The target is colicin from Pseudomonadota (the sequence may be a single domain of it).

Target sequence: MIFVTGLPDWLVACFRIALLGEIYQNIRAIAVGYSEGSELLIRYYLDREPTDFDRESAEIVITNLEAAITEVRLSKVDVECIYTSDLQRDLPPLSGFIYARREIS

Starting binder sequence: QNFVFSPEDEALIEYYAKRSPKMQELLDLHKEVQANAQAIRKKSKRIGELLRELMAEEAEDDPDLKKILLAMYAAKKFYLRQVRDADQ

Backbone model:
């Protein structure tokens, strides 16, 4: 899957609303991949091995997002939850981050 | 927070369930609720796929159908939040 560089403004606006009340302390960052074929990948970078809570939380955000999108019809929506200890500046951004927590280096 | 009974508590629960029809009914209902939560987890992804497909393929120019599908998105979110919060 080849992601475009940058996120369309309409997609960022949809994510802003979809994420209200859905951010919690274990989320280090959320990256979004968007393709020219209207494929979407939502990647959570976590500070712990993913749990059912984490996967269910991501699915709730996706549910909010899919109900809100009107500009295109998404052909595919995937979610990934990944534990990582990498430095935040080294995390792959895909098409762009939509959330990054403050981290002390 | 997960509720996990110790082996000692499970033995007590079994003891009372054998001697109290109300306790046995309570235990049966508890097991049914847990099974229903698992069914929600297993079906949630497929429900999301069908909602996306129906919105794209059949709700075009059908505002009554679109309204129903949006209500089903809200219902899916409501049920999944209940299951997620129980997993915390």
């Amino acid at each position: 899957m080849i992601f475009v560089t940058g996120l369309p403004d309409w997609l960022v606006a949809c994510f802003r609303i979809a994420l209200l009340g859905e951010i919690y302390q274990n989320i280090r960052a959320i990256a979004v991949g968007y393709s020219e074929g209207s494929e979407l990948l939502i990647r959570y970078y976590l500070d712990r091995e993913p749990t059912d809570f984490d996967r269910e939380s991501a699915e709730i955000v996706i549910t909010n997002l899919e109900a809100a999108i009107t500009e295109v019809r998404l052909s595919k929506v995937d979610v990934e939850c990944i534990y990582t200890s990498d430095l935040q500046r080294d995390l792959p951004p895909l098409s762009g981050f939509i959330y990054a927590r403050r981290e002390i280096s | 927070q997960n509720f996990v009974f110790s082996p000692e508590d499970e033995a007590l629960i079994e003891y009372y369930a054998k001697r109290s029809p109300k306790m046995q009914e309570l235990l049966d209902l508890h097991k049914e609720v847990q099974a229903n939560a698992q069914a929600i987890r297993k079906k949630s992804k497929r429900i999301g796929e069908l909602l996306r497909e129906l919105m794209a393929e059949e709700a075009e120019d059908d505002p009554d159908l679109k309204k129903i599908l949006l209500a089903m998105y809200a219902a899916k979110k409501f049920y999944l939040r209940q299951v997620r919060d129980a997993d915390q």

All structures and binding effects here are model predictions, so experiments might show something different.

## Design 1

The predicted binding outlook for A56W+K76Q+R81H was likely negative compared with the starting binder, the first running best. These mutations put a bulky indole on binder helix 3 and removed two positive charges from helix 4. Neither binder settled into a reliable placement on the target, so contacts couldn't explain the drop. I kept the starting sequence.

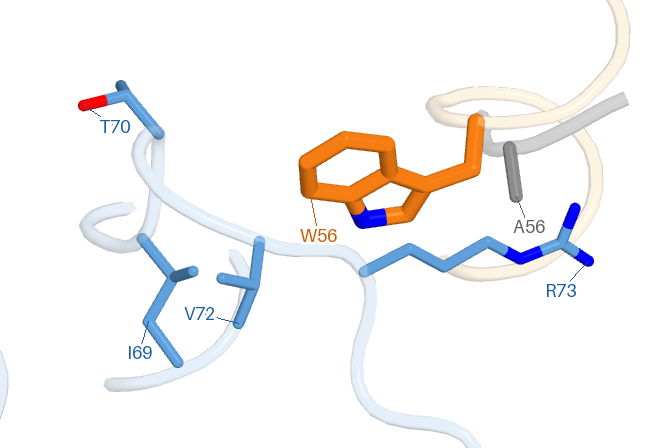
A56W near target I69, T70, V72 and R73, with the old side chain in gray, the new one in orange and target residues in blue. The close-ups each come from a single predicted structure, whose polar contacts are dashed; a bond that most other predictions lack is treated as absent in the text.

## Design 2

Applied to the running best, D64A was predicted to be binding-neutral. It replaced a carboxylate on binder helix 4 with a methyl group. The binding mode was uncertain both before and after, which left no interaction to interpret, and D64 stayed.

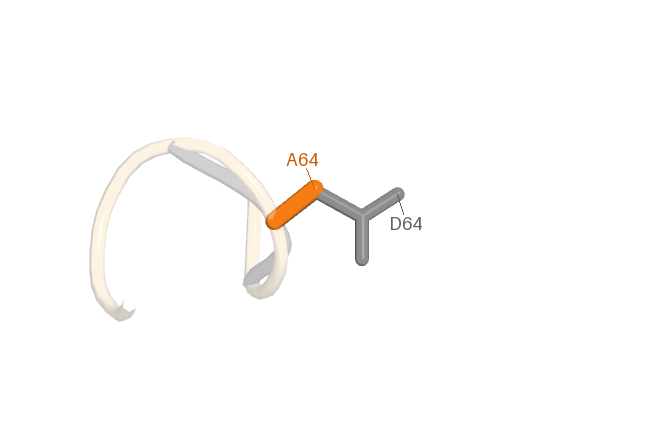
D64A, with no target residue close enough to be drawn.

## Design 3

G48I appeared to impair predicted binding to the target. Isoleucine added a branched, hydrophobic side chain at a spot on binder helix 3 that had none. Crowding was one possibility, but with neither complex modelled convincingly, that was only a guess. I kept the glycine.

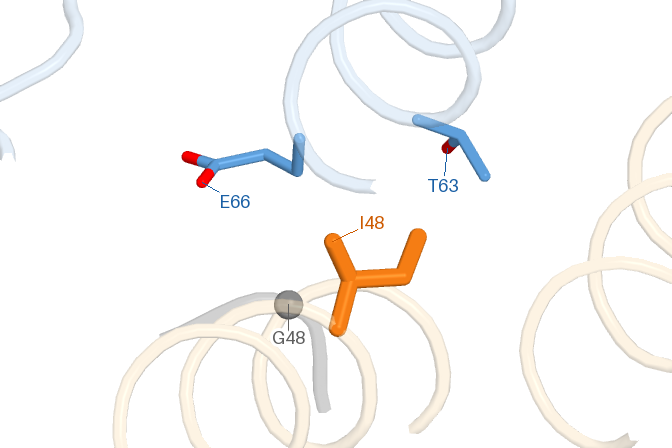
G48I near target T63 and E66.

## Design 4

The binder with R81M+R84W was predicted to underperform the running best. Two arginines on binder helix 4 became large, uncharged residues, giving up their ability to form salt bridges. The placement remained unresolved, so I couldn't tie the loss to a contact or to either mutation. Both arginines stayed.

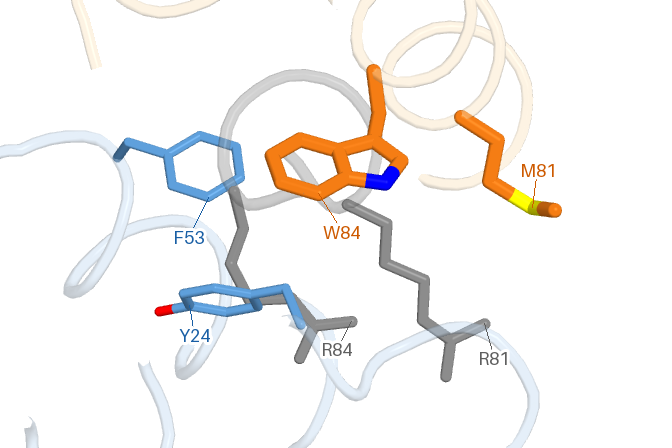
R84W and R81M near target Y24 and F53, with the old binder laid onto the new pose.

## Design 5

I'd call R52K a predicted loser for binding the target. This swap on binder helix 3 preserved the positive charge but traded arginine's flat guanidinium for a small amine with fewer hydrogen-bonding options. That suggested charge alone wasn't enough here, although neither version docked clearly enough to show why. R52 was retained.

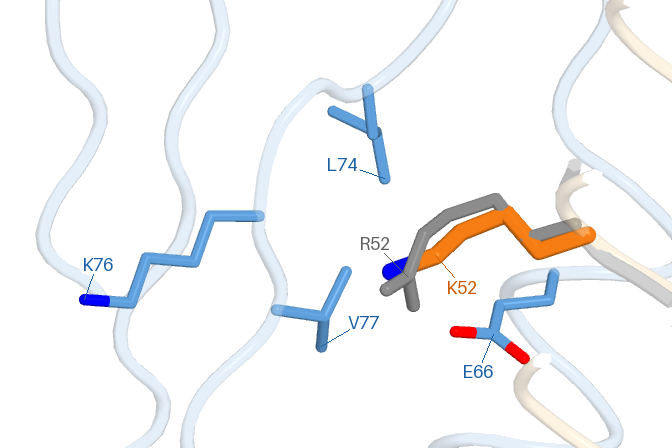
R52K near target E66, L74, K76 and V77.

## Design 6

For K18A+Q34E+K42E, the predicted binding outlook was likely positive. The mutations sat on binder helices 1, 2 and 3, respectively, and together made the binder more negative. A well-defined complex emerged for the first time, with binder helices 3 and 4 against the target.

None of the three new residues made a consistent target contact, so the interface didn't explain the gain. They may have acted indirectly, through the binder's shape or charge distribution, and I couldn't credit any one of them. All three were carried forward as the new running best.

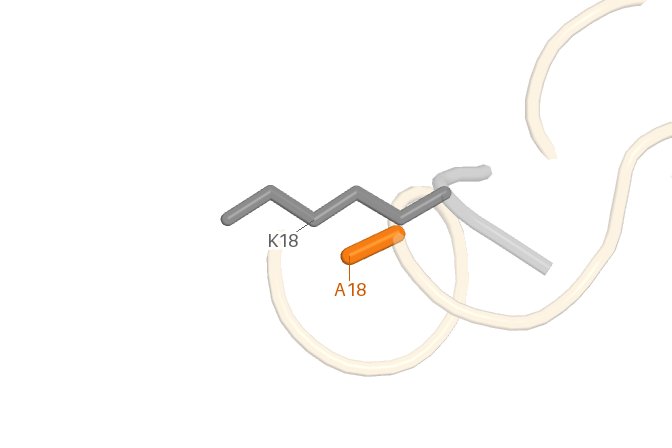
K18A, with the old binder laid onto the new pose and no target residue close enough to be drawn.

## Design 7

Added to the running best, S44G+A56L+L70D strongly disfavored binding in the prediction. Beforehand, binder S44 on helix 3 had hydrogen-bonded to target E59, binder A56 on the same helix had rested against target R73, and binder L70 on helix 4 had packed against target A67. Afterwards there was no trustworthy complex.

Each mutation had a plausible cost. Glycine removed the hydroxyl and tends to destabilize helices, leucine might not have fit where alanine did, and aspartate put a charge into a nonpolar contact. Their effects couldn't be separated, and I kept none of them.

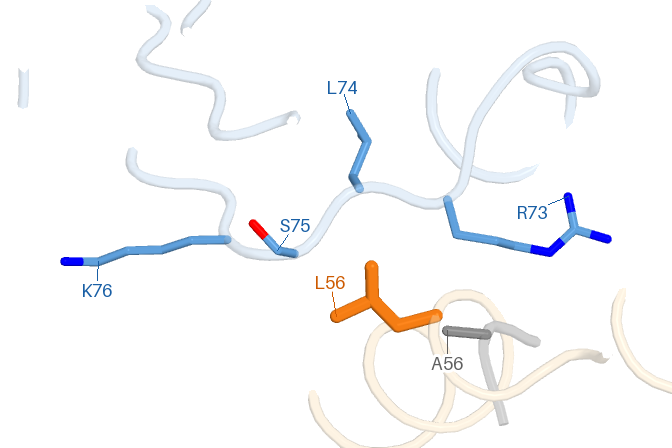
A56L near target R73, L74, S75 and K76, with the variant laid onto the earlier design's pose.

## Design 8

N2L appeared to have essentially no effect on predicted binding. Neither asparagine nor leucine at this position in the binder's N-terminal loop held a contact with the target. Neighboring binder Q1 picked up a backbone hydrogen bond to target D52, but a bond from a presumably mobile chain end may be worth little. The running best was unchanged.

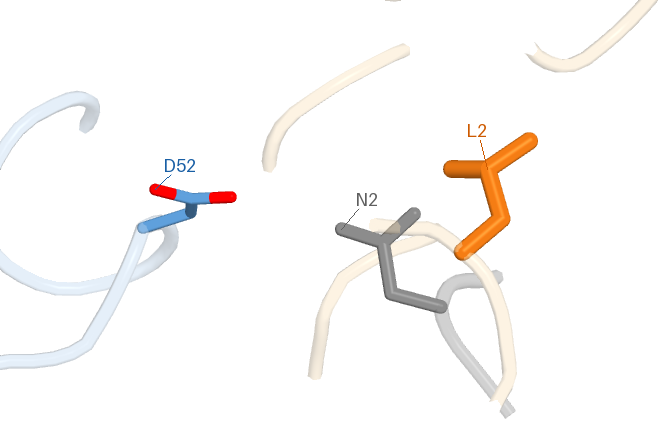
N2L near target D52.

## Design 9

The binder with R81T was predicted to outbind the running best. On binder helix 4, R81 had formed a salt bridge with target E22 and packed against target I60. The much shorter threonine lost the bridge and only grazed I60, while binder K77, one turn away, gained packing against target N64.

My inference was that the long arginine had been keeping K77 from settling against the target. An exposed salt bridge can also be worth less than it looks, because both partners give up water and mobility to form it. R81T joined the running best.

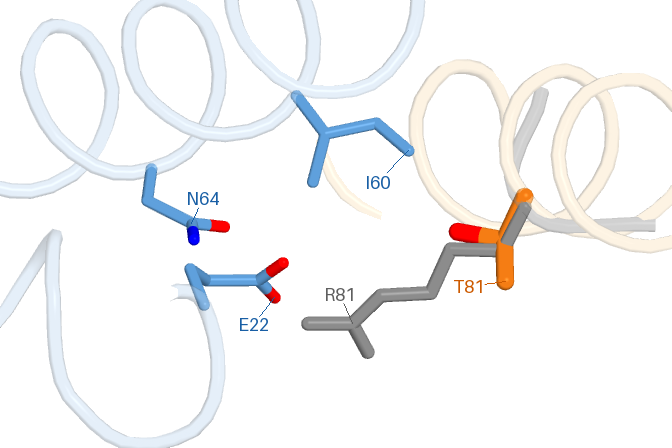
R81T near target E22, I60 and N64.

## Design 10

I'd call K45H+K76H a heavy loser for predicted binding. Binder K45 on helix 3 had only brushed target E59, whereas binder K76 on helix 4 had formed a salt bridge with E59 and a hydrogen bond to target T63. With the two histidines, the complex lost its clear arrangement.

Histidine is shorter than lysine and mostly uncharged at neutral pH, making it a poor substitute beside a glutamate. I suspected position 76 more because it had more to lose, but neither mutation was tested alone. Both lysines stayed.

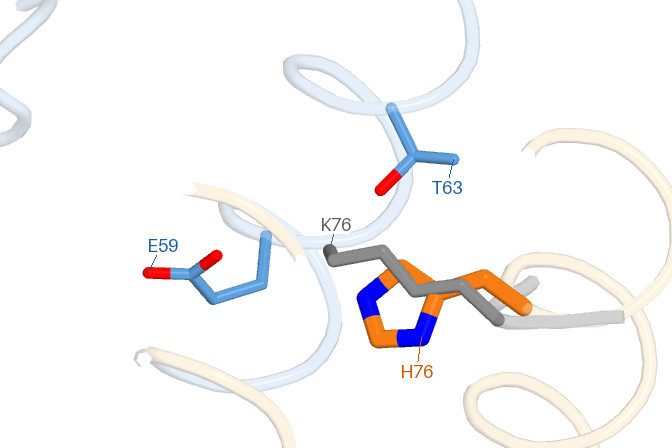
K76H near target E59 and T63.

## Design 11

The predicted binding outlook for S44A+E60A+D87S was strongly negative. Binder S44 had supplied the hydrogen bond to target E59, while binder E60, in the loop between helices 3 and 4, had no lasting target contact. Binder D87, at the end of helix 4, had packed against target F53 while sitting close to the like charges of target D52 and E56.

Removing that repulsion might have been expected to help, yet the variant couldn't be placed reliably. Any relief may have been outweighed by the lost hydrogen bond or packing. I discarded the set.

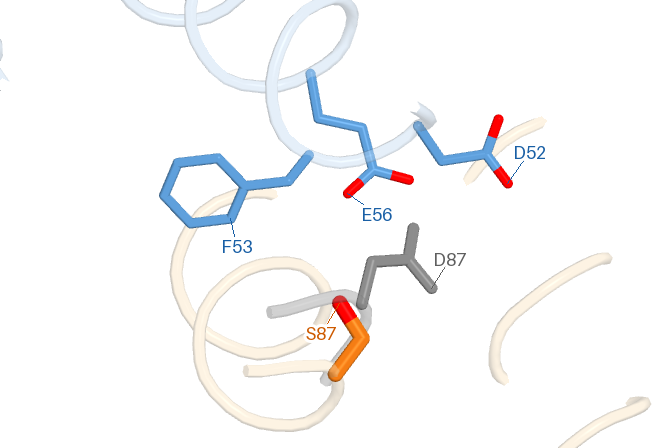
D87S near target D52, F53 and E56.

## Design 12

On top of the running best, A56G+K77Q was predicted to disfavor binding sharply. Binder A56 had packed against target R73. Binder K77 had lain along target I60 and N64, also hydrogen-bonding to N64. No dependable binding mode survived the swap.

Glycine removed the methyl group and may have loosened the end of helix 3. Glutamine can still hydrogen-bond, but it lacks lysine's reach and its charge, which probably suited this acidic surface. Either mutation could have been responsible, and neither was kept.

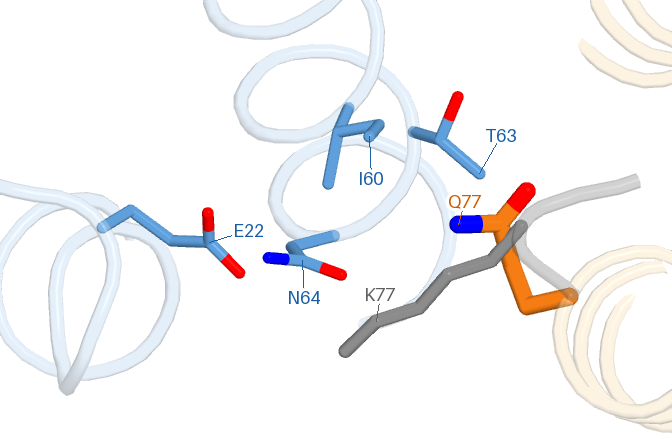
K77Q near target E22, I60, T63 and N64, with the variant laid onto the earlier design's pose.

## Design 13

Q24R+K66R+T81R appeared to weaken predicted binding. Binder position 24 on helix 2 had no persistent target contact with either side chain, and R66 on helix 4 gained only a glancing touch of target A67 and T70. Restoring binder R81 brought back its salt bridge to target E22 and its packing on target I60, but binder K77 lost its packing against target N64.

This mirrored design 9 and supported the idea that arginine at 81 interfered with K77, though the other two mutations may have contributed. The running best kept T81.

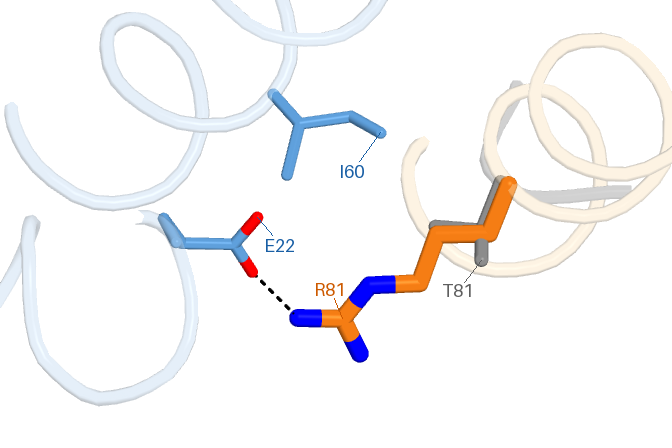
T81R near target E22 and I60.

## Design 14

The binder with S44A alone fell short of the running best in predicted binding. Alanine removed the hydroxyl that had hydrogen-bonded to target E59, and the binder's position on the target became uncertain. In this sequence background, the serine's bond seemed to help hold helix 3 in place. The same mutation may therefore have accounted for part of the loss in design 11. I kept S44 at this step.

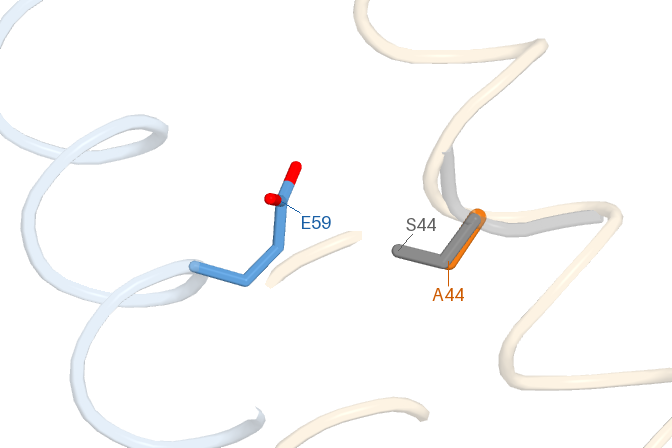
S44A near target E59.

## Design 15

I'd call A37P+S44A a big winner for predicted binding. Binder position 37, near the start of helix 3, made no sustained target contact as either alanine or proline. Binder A44 packed against target E59 in place of the serine's hydrogen bond, and binder K76 gained packing on target T63. Meanwhile, binder L80 stopped packing against target E56, and binder D87 came off target F53.

Since S44A alone had lowered predicted binding, adding the proline made the difference. Proline restricts the backbone and is often well tolerated in a helix's first turn, so it may have set helix 3 in a position where a small nonpolar residue fit against E59. A37P was never tested alone, so I couldn't tell whether the alanine helped or was merely tolerated. Both mutations entered the running best.

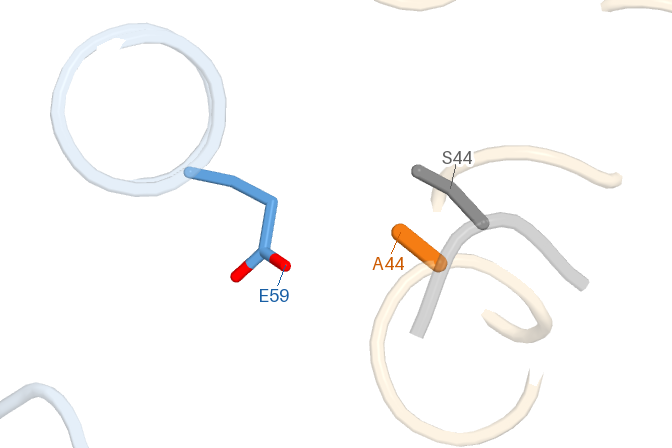
S44A near target E59.

## Design 16

For Y73F+R84Y+D87V, all on binder helix 4, the predicted binding outlook was very poor. Binder Y73 had packed against target E66 and A67, and binder D87 had still been close to the acidic target D52 and E56. Binder R84 had formed a salt bridge with target E22, hydrogen-bonded to target S57, and packed against target F53, E56, S57 and I60. The variant had no credible docked arrangement.

R84Y was my main suspect, since a rigid, neutral ring could hardly reproduce both the arginine's reach and its charge. Still, losing the Y73 hydroxyl or adding a β-branched valine to the helix could also have mattered. None of these mutations was carried forward.

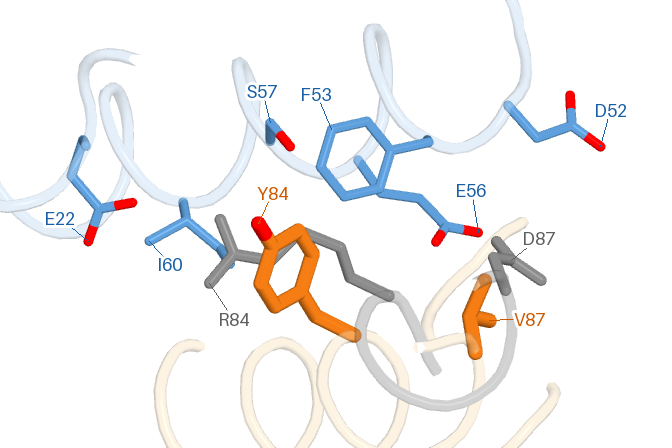
R84Y and D87V near target E22, D52, F53, E56, S57 and I60.

## Final sequence and what the target wants

The overall best was design 15, carrying K18A+Q34E+A37P+K42E+S44A+R81T. Its predicted binding was far better than the starting binder's, and its interface was modelled with confidence.

Final binder sequence: QNFVFSPEDEALIEYYAARSPKMQELLDLHKEVEANPQAIREKAKRIGELLRELMAEEAEDDPDLKKILLAMYAAKKFYLTQVRDADQ

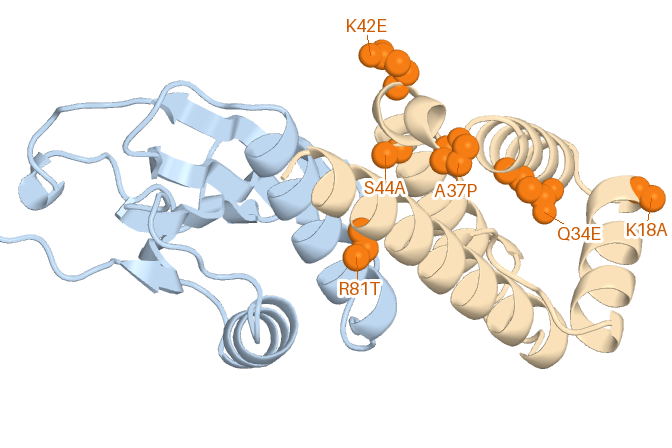
The whole final complex, with the target in pale blue, the binder in pale orange and side chains that differ from the start as orange spheres.

The predictions favored long, positively charged side chains along the target's acidic helical face. Binder R41 paired with target D52 and E56, binder R52 with target E66, binder K76 with target E59, and binder R84 with target E22. Several also provided packing, notably R52 on target L74 and V77, and R84 on target F53 and I60. Binder K77 packed along target I60 and hydrogen-bonded to target N64, while the oppositely charged binder E60 paired with target R73.

Around those charges, the models favored close packing: small binder A44 and A56 against target E59 and R73, respectively, binder L70 and Y73 over target A67, and binder L80 on target E59 and I60. At the binder's tip, Q88 rested on target F53. Threonine was preferred to arginine at binder position 81, and alanine at 44 did well only alongside P37.

The predictions argued against isoleucine at binder position 48 and lysine at 52, both tested only in the starting sequence. I'd also avoid replacing binder A56, L70, K76, K77 or R84, with the caveat that those positions were only changed in combinations. Even binder D87, despite its acidic neighbors on the target, offered no easy fix, since both designs that replaced it alongside other mutations were predicted to bind far worse.